Reshaping a minibinder against a histidine kinase

The surface this binder covers on its target, a histidine kinase from Methylobacteriaceae, is largely helical. Leucines, isoleucines and alanines make up much of it, with charged and polar side chains among them.

The target sequence, which may be a single domain of the protein: MIILANRQVSPHMKQNDRAILQDRVRTLVLRYALEAALQRLARLSDATAEEELLRLEHSIVFAARRAGEIQGNVQLAALVAVEDAVEAIRTAFDTVHQRIEAVPAVSLASPTVLAA

The starting minibinder, 73 residues long: MSEEKKNLVKMIIALLLLFFSNVSEEEIIEFLRKNLVGAGFVSEEEFEEAAEEVKSKGLSSYEEIVKFAIENL

A model of the two together, with the target as the first chain:
């Protein structure tokens, strides 16, 4: 299953650079779309948004890495794709947490806020 | 179900499918069901409706998702 065989820059280095740039731009735009969707969802669910968003973030990252381990042991491209997605998703969540001004990100230093 | 909430759920499903294109669609949808329905963001019926619309409407390409986001967010 070697599907990545034509990474050669035979026509020009521009083609390889263009593909890398295009992929980074695409990931960035998808990250912003995710950020917007999460922000709107958090506003609709105001009372528990921070805790539920944190749980969702952790669940997504955990599931993605587990799926990547199951498949990525054989395919390097799958591991790279998973880690790129995880980075984009974490960044979107971090941005949303900062924008939910009711509880600044620093309050996450206390894992059980209402334990007291 | 609010139309806005359904569109947000559709967006999140479509985005994760693109981010994790090497993971099966069933795994991603089941994961989101557990986390969004389990946390009470949406009901099981609301989630199923959104997921079915993503599957049938083909929110599966970069351009379709960006267009949907601009129109609804």
């Amino acid at each position: 299953m070697i599907i990545l065989a034509n990474r050669q820059v035979s026509p020009h280095m521009k083609q390889n650079d263009r593909a890398i740039l295009q992929d980074r731009v695409r990931t960035l735009v998808l990250r912003y779309a995710l950020e917007a969707a999460l922000q709107r969802l958090a506003r609709l669910s105001d009372a528990t948004a921070e805790e539920e968003l944190l749980r969702l973030e952790h669940s997504i990252v955990f599931a993605a890495r587990r799926a990547g381990e199951i498949q990525g042991n054989v395919q390097l491209a799958a591991l790279v794709a998973v880690e790129d997605a995880v980075e984009a998703i974490r960044t979107a969540f971090d941005t949303v947490h900062q924008r939910i001004e009711a509880v600044p990100a620093v309050s996450l230093a206390s894992p059980t806020v209402l334990a007291a | 179900m609010s139309e806005e909430k359904k569109n947000l759920v559709k967006m999140i499903i479509a985005l994760l499918l693109l981010f994790f294109s090497n993971v099966s669609e069933e795994e991603i949808i089941e994961f989101l069901r557990k986390n969004l329905v389990g946390a009470g963001f949406v009901s099981e019926e609301e989630f199923e409706e959104a997921a079915e619309e993503v599957k049938s409407k083909g929110l599966s390409s970069y351009e379709e998702i960006v267009k949907f986001a601009i129109e609804n967010l």

None of these binders has been made or tested, so all structures and binding effects are predictions. Each design is built from, and compared with, the best one so far, called the reference. Substitutions are always in the binder.

Should N22→W + V23→M + A39→G be avoided? Loop residues N22 and V23 graze target Q71 and A67 respectively, while A39 in helix 2 rests on target E52. No, predicted binding improves, and this becomes the reference. W22 reaches target V82 and A85, M23 covers A63, A64 and A67, and G39 nearly lets go of E52. The larger loop residues plausibly bury more nonpolar surface, though no substitution can be credited alone.

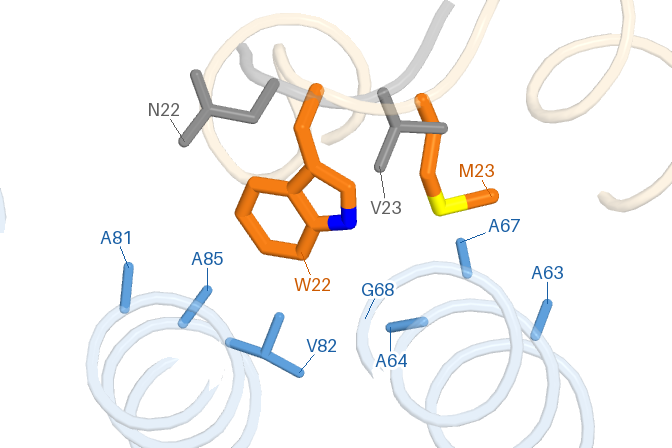
N22→W and V23→M near target A63, A64, A67, V82 and A85, with old side chains gray, new ones orange and target residues blue. Throughout, dashed lines are the polar contacts of just the one model drawn; some don't hold up in repeat predictions, and the text doesn't count them.

Does F41→Y + E63→S + L73→A lose or gain affinity? Loop residue F41 touches target L41, A49, E52 and L53, E63 in helix 4 forms a salt bridge with target R26, and terminal L73 meets target A37 and R40. Neither, by prediction, so the reference stays. Y41 contacts target L41 and S45, while S63 and A73 find no lasting partners, suggesting that their old contacts are dispensable.

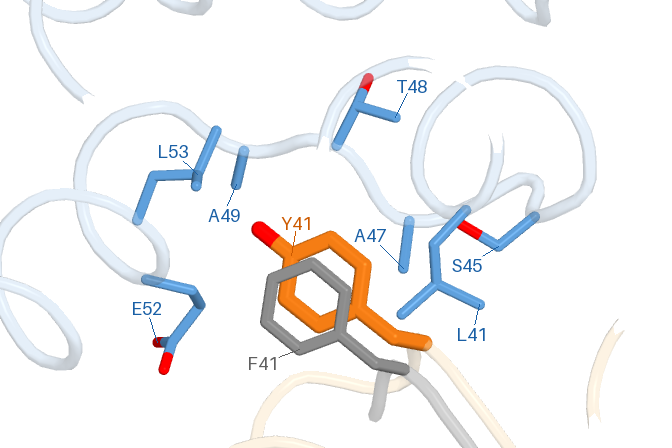
F41→Y beside target L41, S45, A49, E52 and L53.

Would you expect L8→I to loosen the hold, given that this helix 1 leucine lies against target A37, R40 and L41? No, the modelled hold is about the same, and L8 stays. Isoleucine reaches the same residues, probably because it is equally large and similarly hydrophobic.

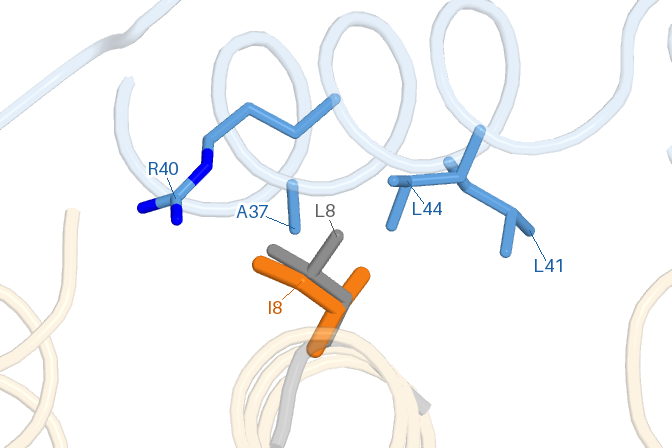
L8→I against target A37, R40 and L41.

Is F20→Y + L36→M + L73→H one to avoid? Loop residue F20 nestles among target I60, A64, A85 and I89, L36 in helix 2 touches target L56, and L73 meets target A37 and R40. Yes, predicted binding drops sharply, and the design is discarded. No reliable bound arrangement emerges. Burying tyrosine's hydroxyl in a nonpolar pocket could be costly, but the other substitutions may contribute.

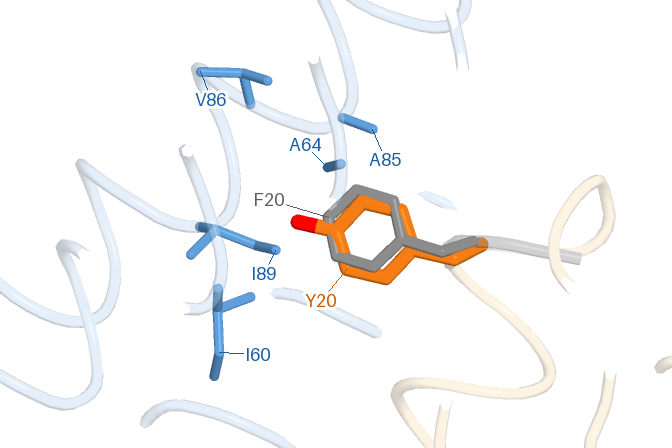
F20→Y among target I60, A64, A85, V86 and I89.

Does affinity rise or fall with L73→Q alone, replacing the leucine on target A37 and R40? It is predicted to rise, and Q73 joins the reference. The glutamine only brushes target Y32, while binder W22 picks up target A67. A polar residue may suit the chain's end, although these contacts do little to explain the gain.

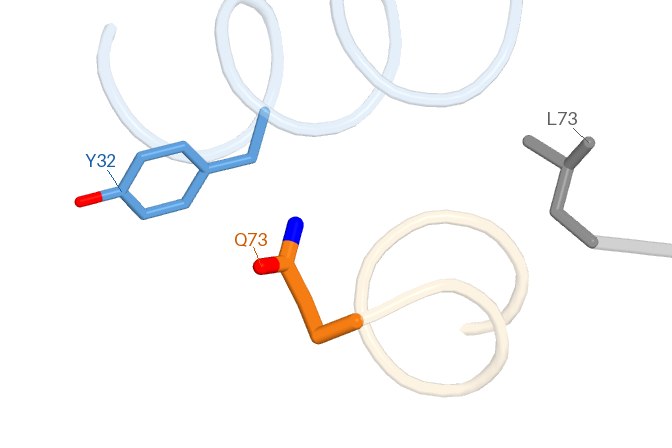
L73→Q near target Y32, with the old binder laid onto the new pose.

Would L8→I + L18→V + W22→E weaken the grip? L8 sits on target A37, R40 and L41, L18 in helix 1 on target L30, and W22 on target A67, Q71 and V82. Yes, the computed grip loosens, so none is kept. I8 and V18 retain their partners, but E22 holds only target Q71. Trading a broad ring for a charge beside nonpolar residues is the likeliest cause, though it is not tested alone.

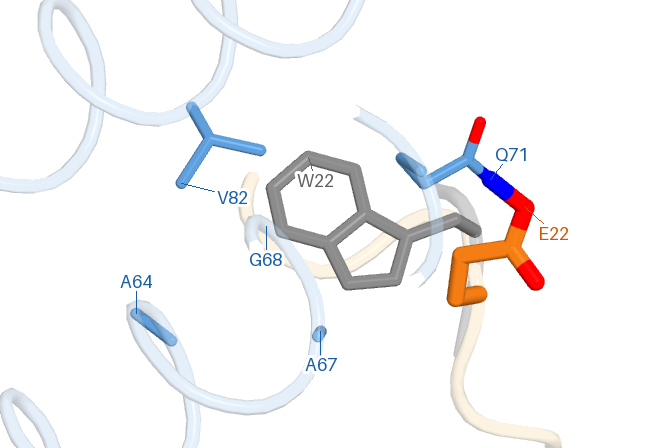
W22→E near target A67, Q71 and V82.

Should we avoid L15→Q, where the helix 1 leucine presses against target L30, A33 and L34? Yes, predicted binding falls steeply, and L15 stays. The binder can no longer be placed with confidence, probably because this greasy patch offers a buried amide few hydrogen-bond partners.

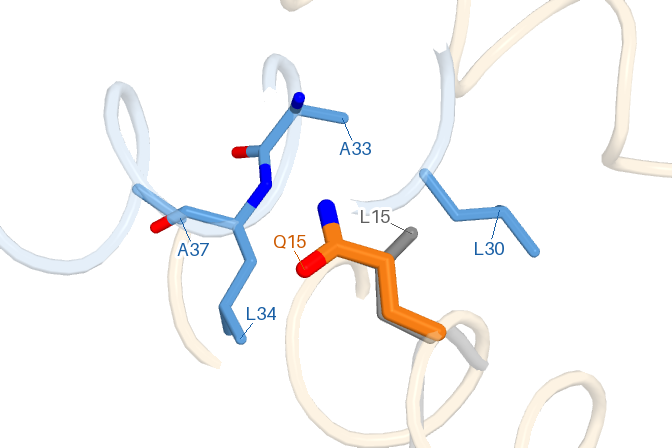
L15→Q facing target L30, A33, L34 and A37.

Does L15→F, replacing that same leucine on target L30, A33 and L34, gain or lose affinity? It loses a great deal of predicted affinity and is set aside. Again the bound position is uncertain. Being hydrophobic is apparently not enough here: the site seems to need leucine's size and shape too.

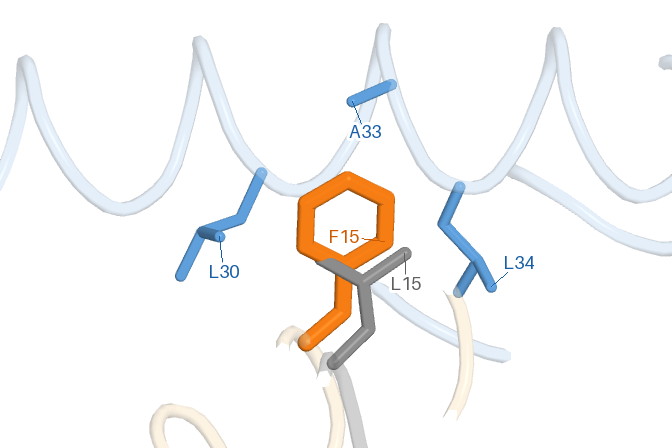
L15→F facing target L30, A33 and L34.

Would you expect a looser hold from F31→V, which removes a helix 2 ring lying on target S59, I60 and A63? No, the modelled hold becomes far tighter, and V31 is carried forward. Valine keeps target S59 and I60, while binder F20 gains target V86 and binder F41 gains target S45. The smaller side chain may let the surrounding interface settle closer.

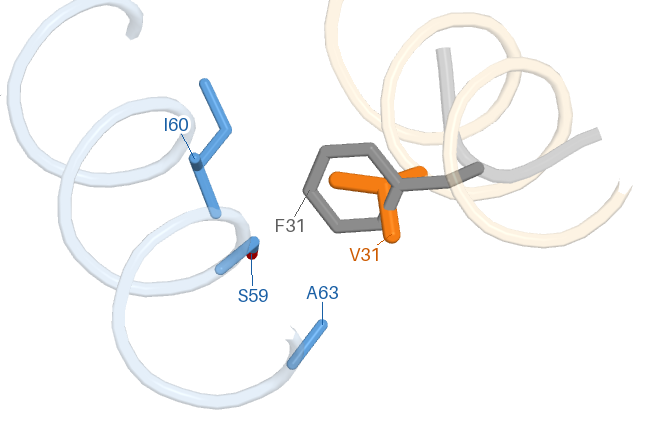
F31→V beside target S59, I60 and A63.

Should K5→M be avoided, where the helix 1 lysine leans on target L44? Yes, predicted binding drops, and K5 stays. Methionine touches target L41 as well as L44, but binder L8 loses its contact with L41. The new side chain may simply displace a useful neighbour.

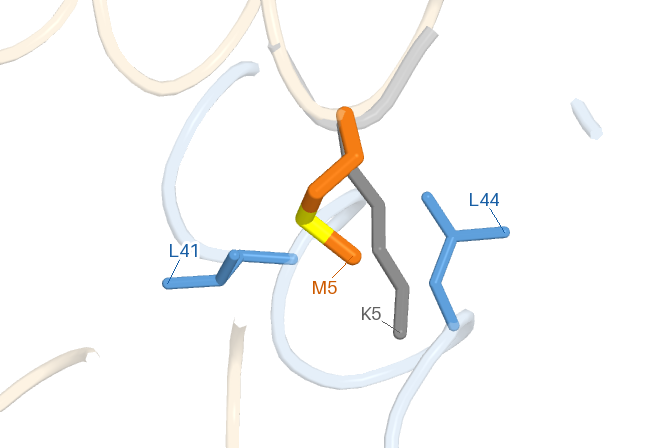
K5→M near target L41 and L44.

Which way does affinity move with M11→H, at a helix 1 position that now only skims target A37? Neither way in the prediction, and M11 remains. Histidine has no persistent partner, and contacts elsewhere are both gained and lost. The position appears peripheral.

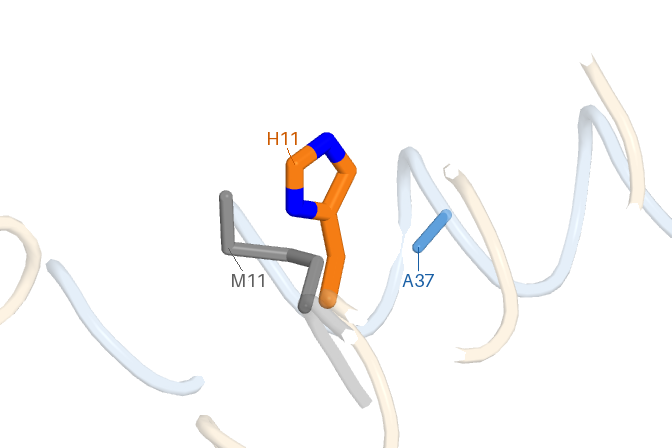
M11→H near target A37.

Would N35→M loosen the hold, given that this helix 2 asparagine touches target L56 and hydrogen-bonds to S59? No, the computed hold is essentially unchanged, and N35 stays. Methionine lies along target R55, L56 and S59, so added packing may offset the missing hydrogen bond.

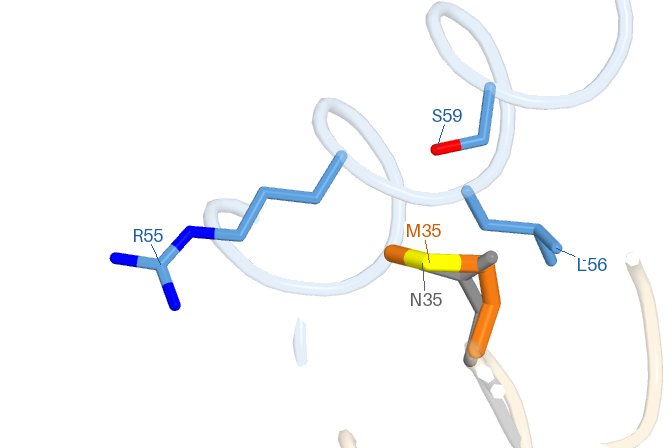
N35→M alongside target R55, L56 and S59.

Is F41→T + I65→F + F68→L best avoided? F41 spans target L41, S45, A49, E52 and L53, while in helix 4, I65 touches target L30 and F68 covers target A33, A36 and A37. Yes, predicted binding weakens, and the reference stands. T41 keeps target L41 and hydrogen-bonds to S45 and E52, and F65 adds target A33. However, L68 disengages, and binder V66, A69 and N72 lose contacts too. Lost packing may outweigh the new bonds, though the blame cannot be divided.

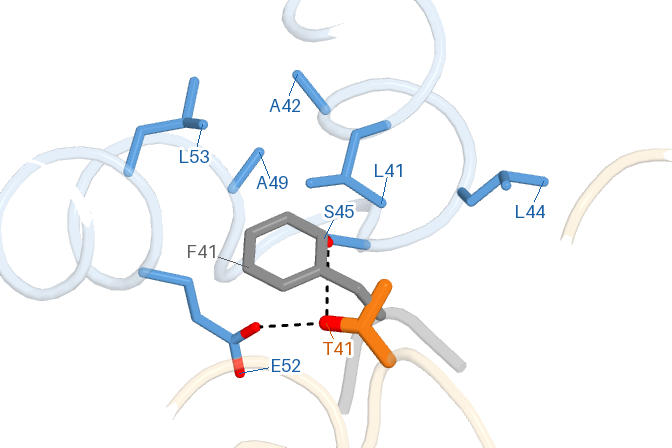
F41→T among target L41, S45, A49, E52 and L53.

Does L16→K gain or lose affinity by replacing the helix 1 leucine on target I60? The predicted loss is large, so L16 is retained. No dependable complex emerges, plausibly because lysine brings an unpaired charge into a hydrophobic part of the interface.

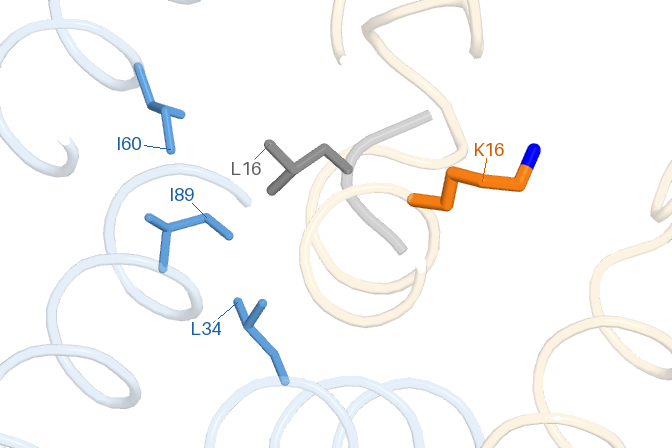
L16→K near target L34, I60 and I89, with the variant laid onto the earlier design's pose.

Would you expect L18→A + F41→L + I65→M to slacken the grip? L18 and I65 both touch target L30, and F41 covers target L41, S45, A49, E52 and L53. No, the modelled grip tightens, making this the reference. A18 still meets target L30, and M65 lightly touches L30 and A33. The binder's new L41 keeps target A49, E52 and L53 and makes a backbone hydrogen bond to S45. Binder K5, L16 and W22 also gain contacts, so reduced bulk may improve the overall fit, with credit belonging to the set.

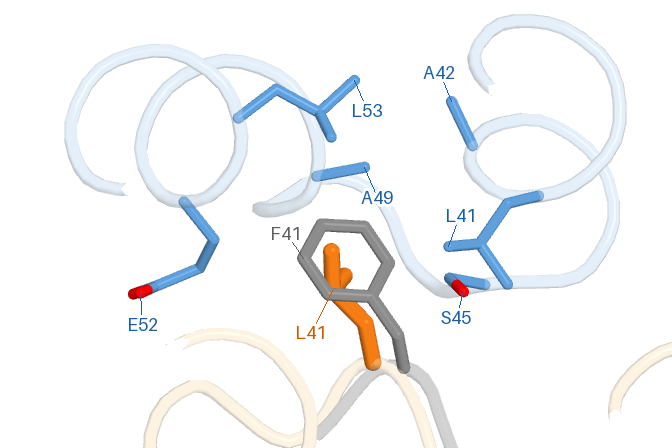
F41→L among target L41, S45, A49, E52 and L53.

Should E27→D be avoided, where the helix 2 glutamate hardly reaches target A67? Not necessarily; it is predicted to be neutral, and E27 stays. The shorter aspartate keeps the charge and makes no stable contact, at a position that probably has little to lose.

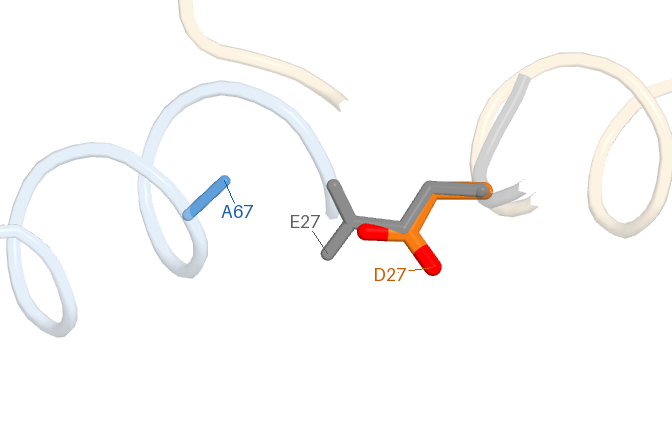
E27→D near target A67.

Is affinity gained or lost with I12→L, at a helix 1 position resting on target A37? Predicted affinity is lost, and I12 remains. Leucine still meets A37, and binder M11, F19 and W22 add contacts. But binder E4 loses target L44 and its salt bridge to R40, and binder K5 loses target L41. The different branching may nudge the start of the helix away.

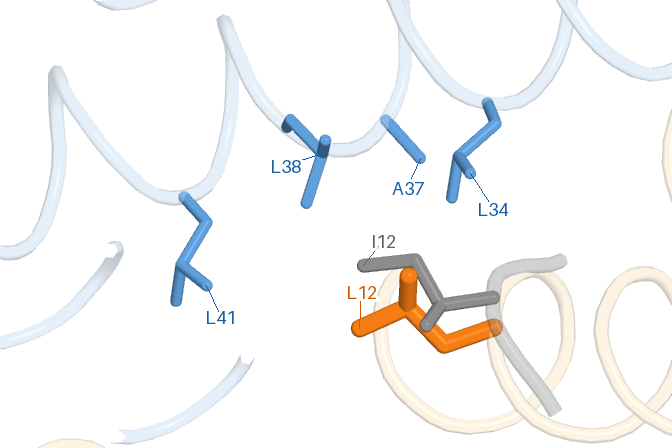
I12→L beside target L34, A37, L38 and L41.

Would A18→S loosen the hold where alanine meets target L30? No, the computed hold is much the same, and A18 is kept. Serine makes the same contact, suggesting that a small side chain here can carry a hydroxyl at little cost.

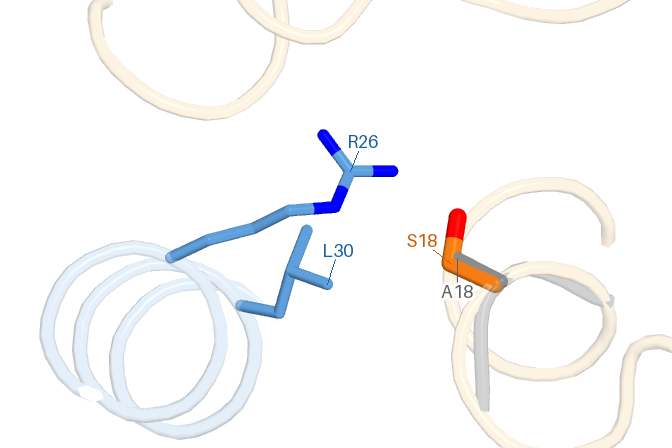
A18→S near target R26 and L30.

Should L8→Q be avoided, given the leucine's seat on target A37, R40 and L41? Yes, predicted binding drops heavily, and L8 stays. Glutamine keeps only R40. Although binder I12 gains target L34 and L38, binder L16, A18 and Y62 all lose contacts. Since isoleucine is tolerated here, hydrophobic character is probably what matters.

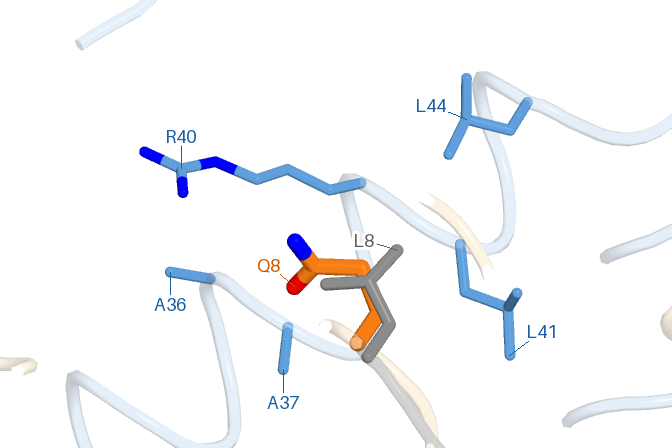
L8→Q against target A37, R40 and L41.

The best design overall carries L18→A + N22→W + V23→M + F31→V + A39→G + F41→L + I65→M + L73→Q. It is predicted to bind far better than the start, with a confidently modelled interface.

Its sequence: MSEEKKNLVKMIIALLLAFFSWMSEEEIIEVLRKNLVGGGLVSEEEFEEAAEEVKSKGLSSYEEMVKFAIENQ

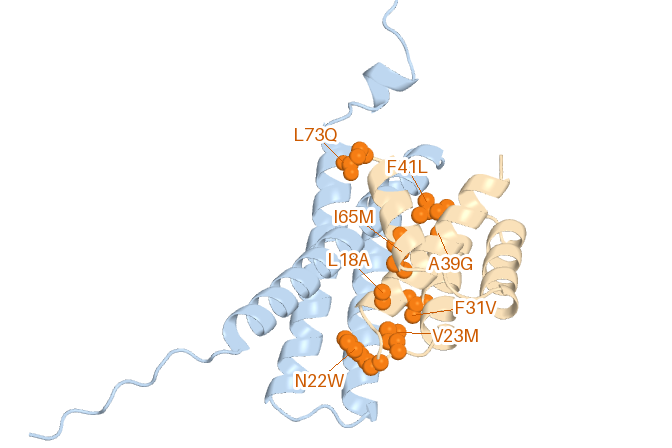
The whole final complex, with the target pale blue, the binder pale orange and side chains that differ from the start as orange spheres.

For this target, the predictions favor a closely fitted hydrophobic face. Binder helix 1 supplies L8, I12, L15, L16 and F19 against target L30, L34, A37, L41, I60 and I89. Position 8 accepts leucine or isoleucine, while 12 prefers isoleucine and 15 leucine. In the following loop, the favored combination is F20, W22 and M23, large side chains covering the patch around target A64 and A85. Binder Y62 and F68 extend the interface along helix 4.

Elsewhere on the binder, the predictions favor less bulk: valine at 31 most clearly, and a small residue at 18 together with leucine at 41 and methionine at 65. Glutamine suits the chain's end, and positions 11, 27 and 35 tolerate the alternatives tried. The things to avoid are polar or charged side chains at 8, 15 and 16, an aromatic ring at 15 or 31, and new contacts that come at the expense of those helix 1 already makes.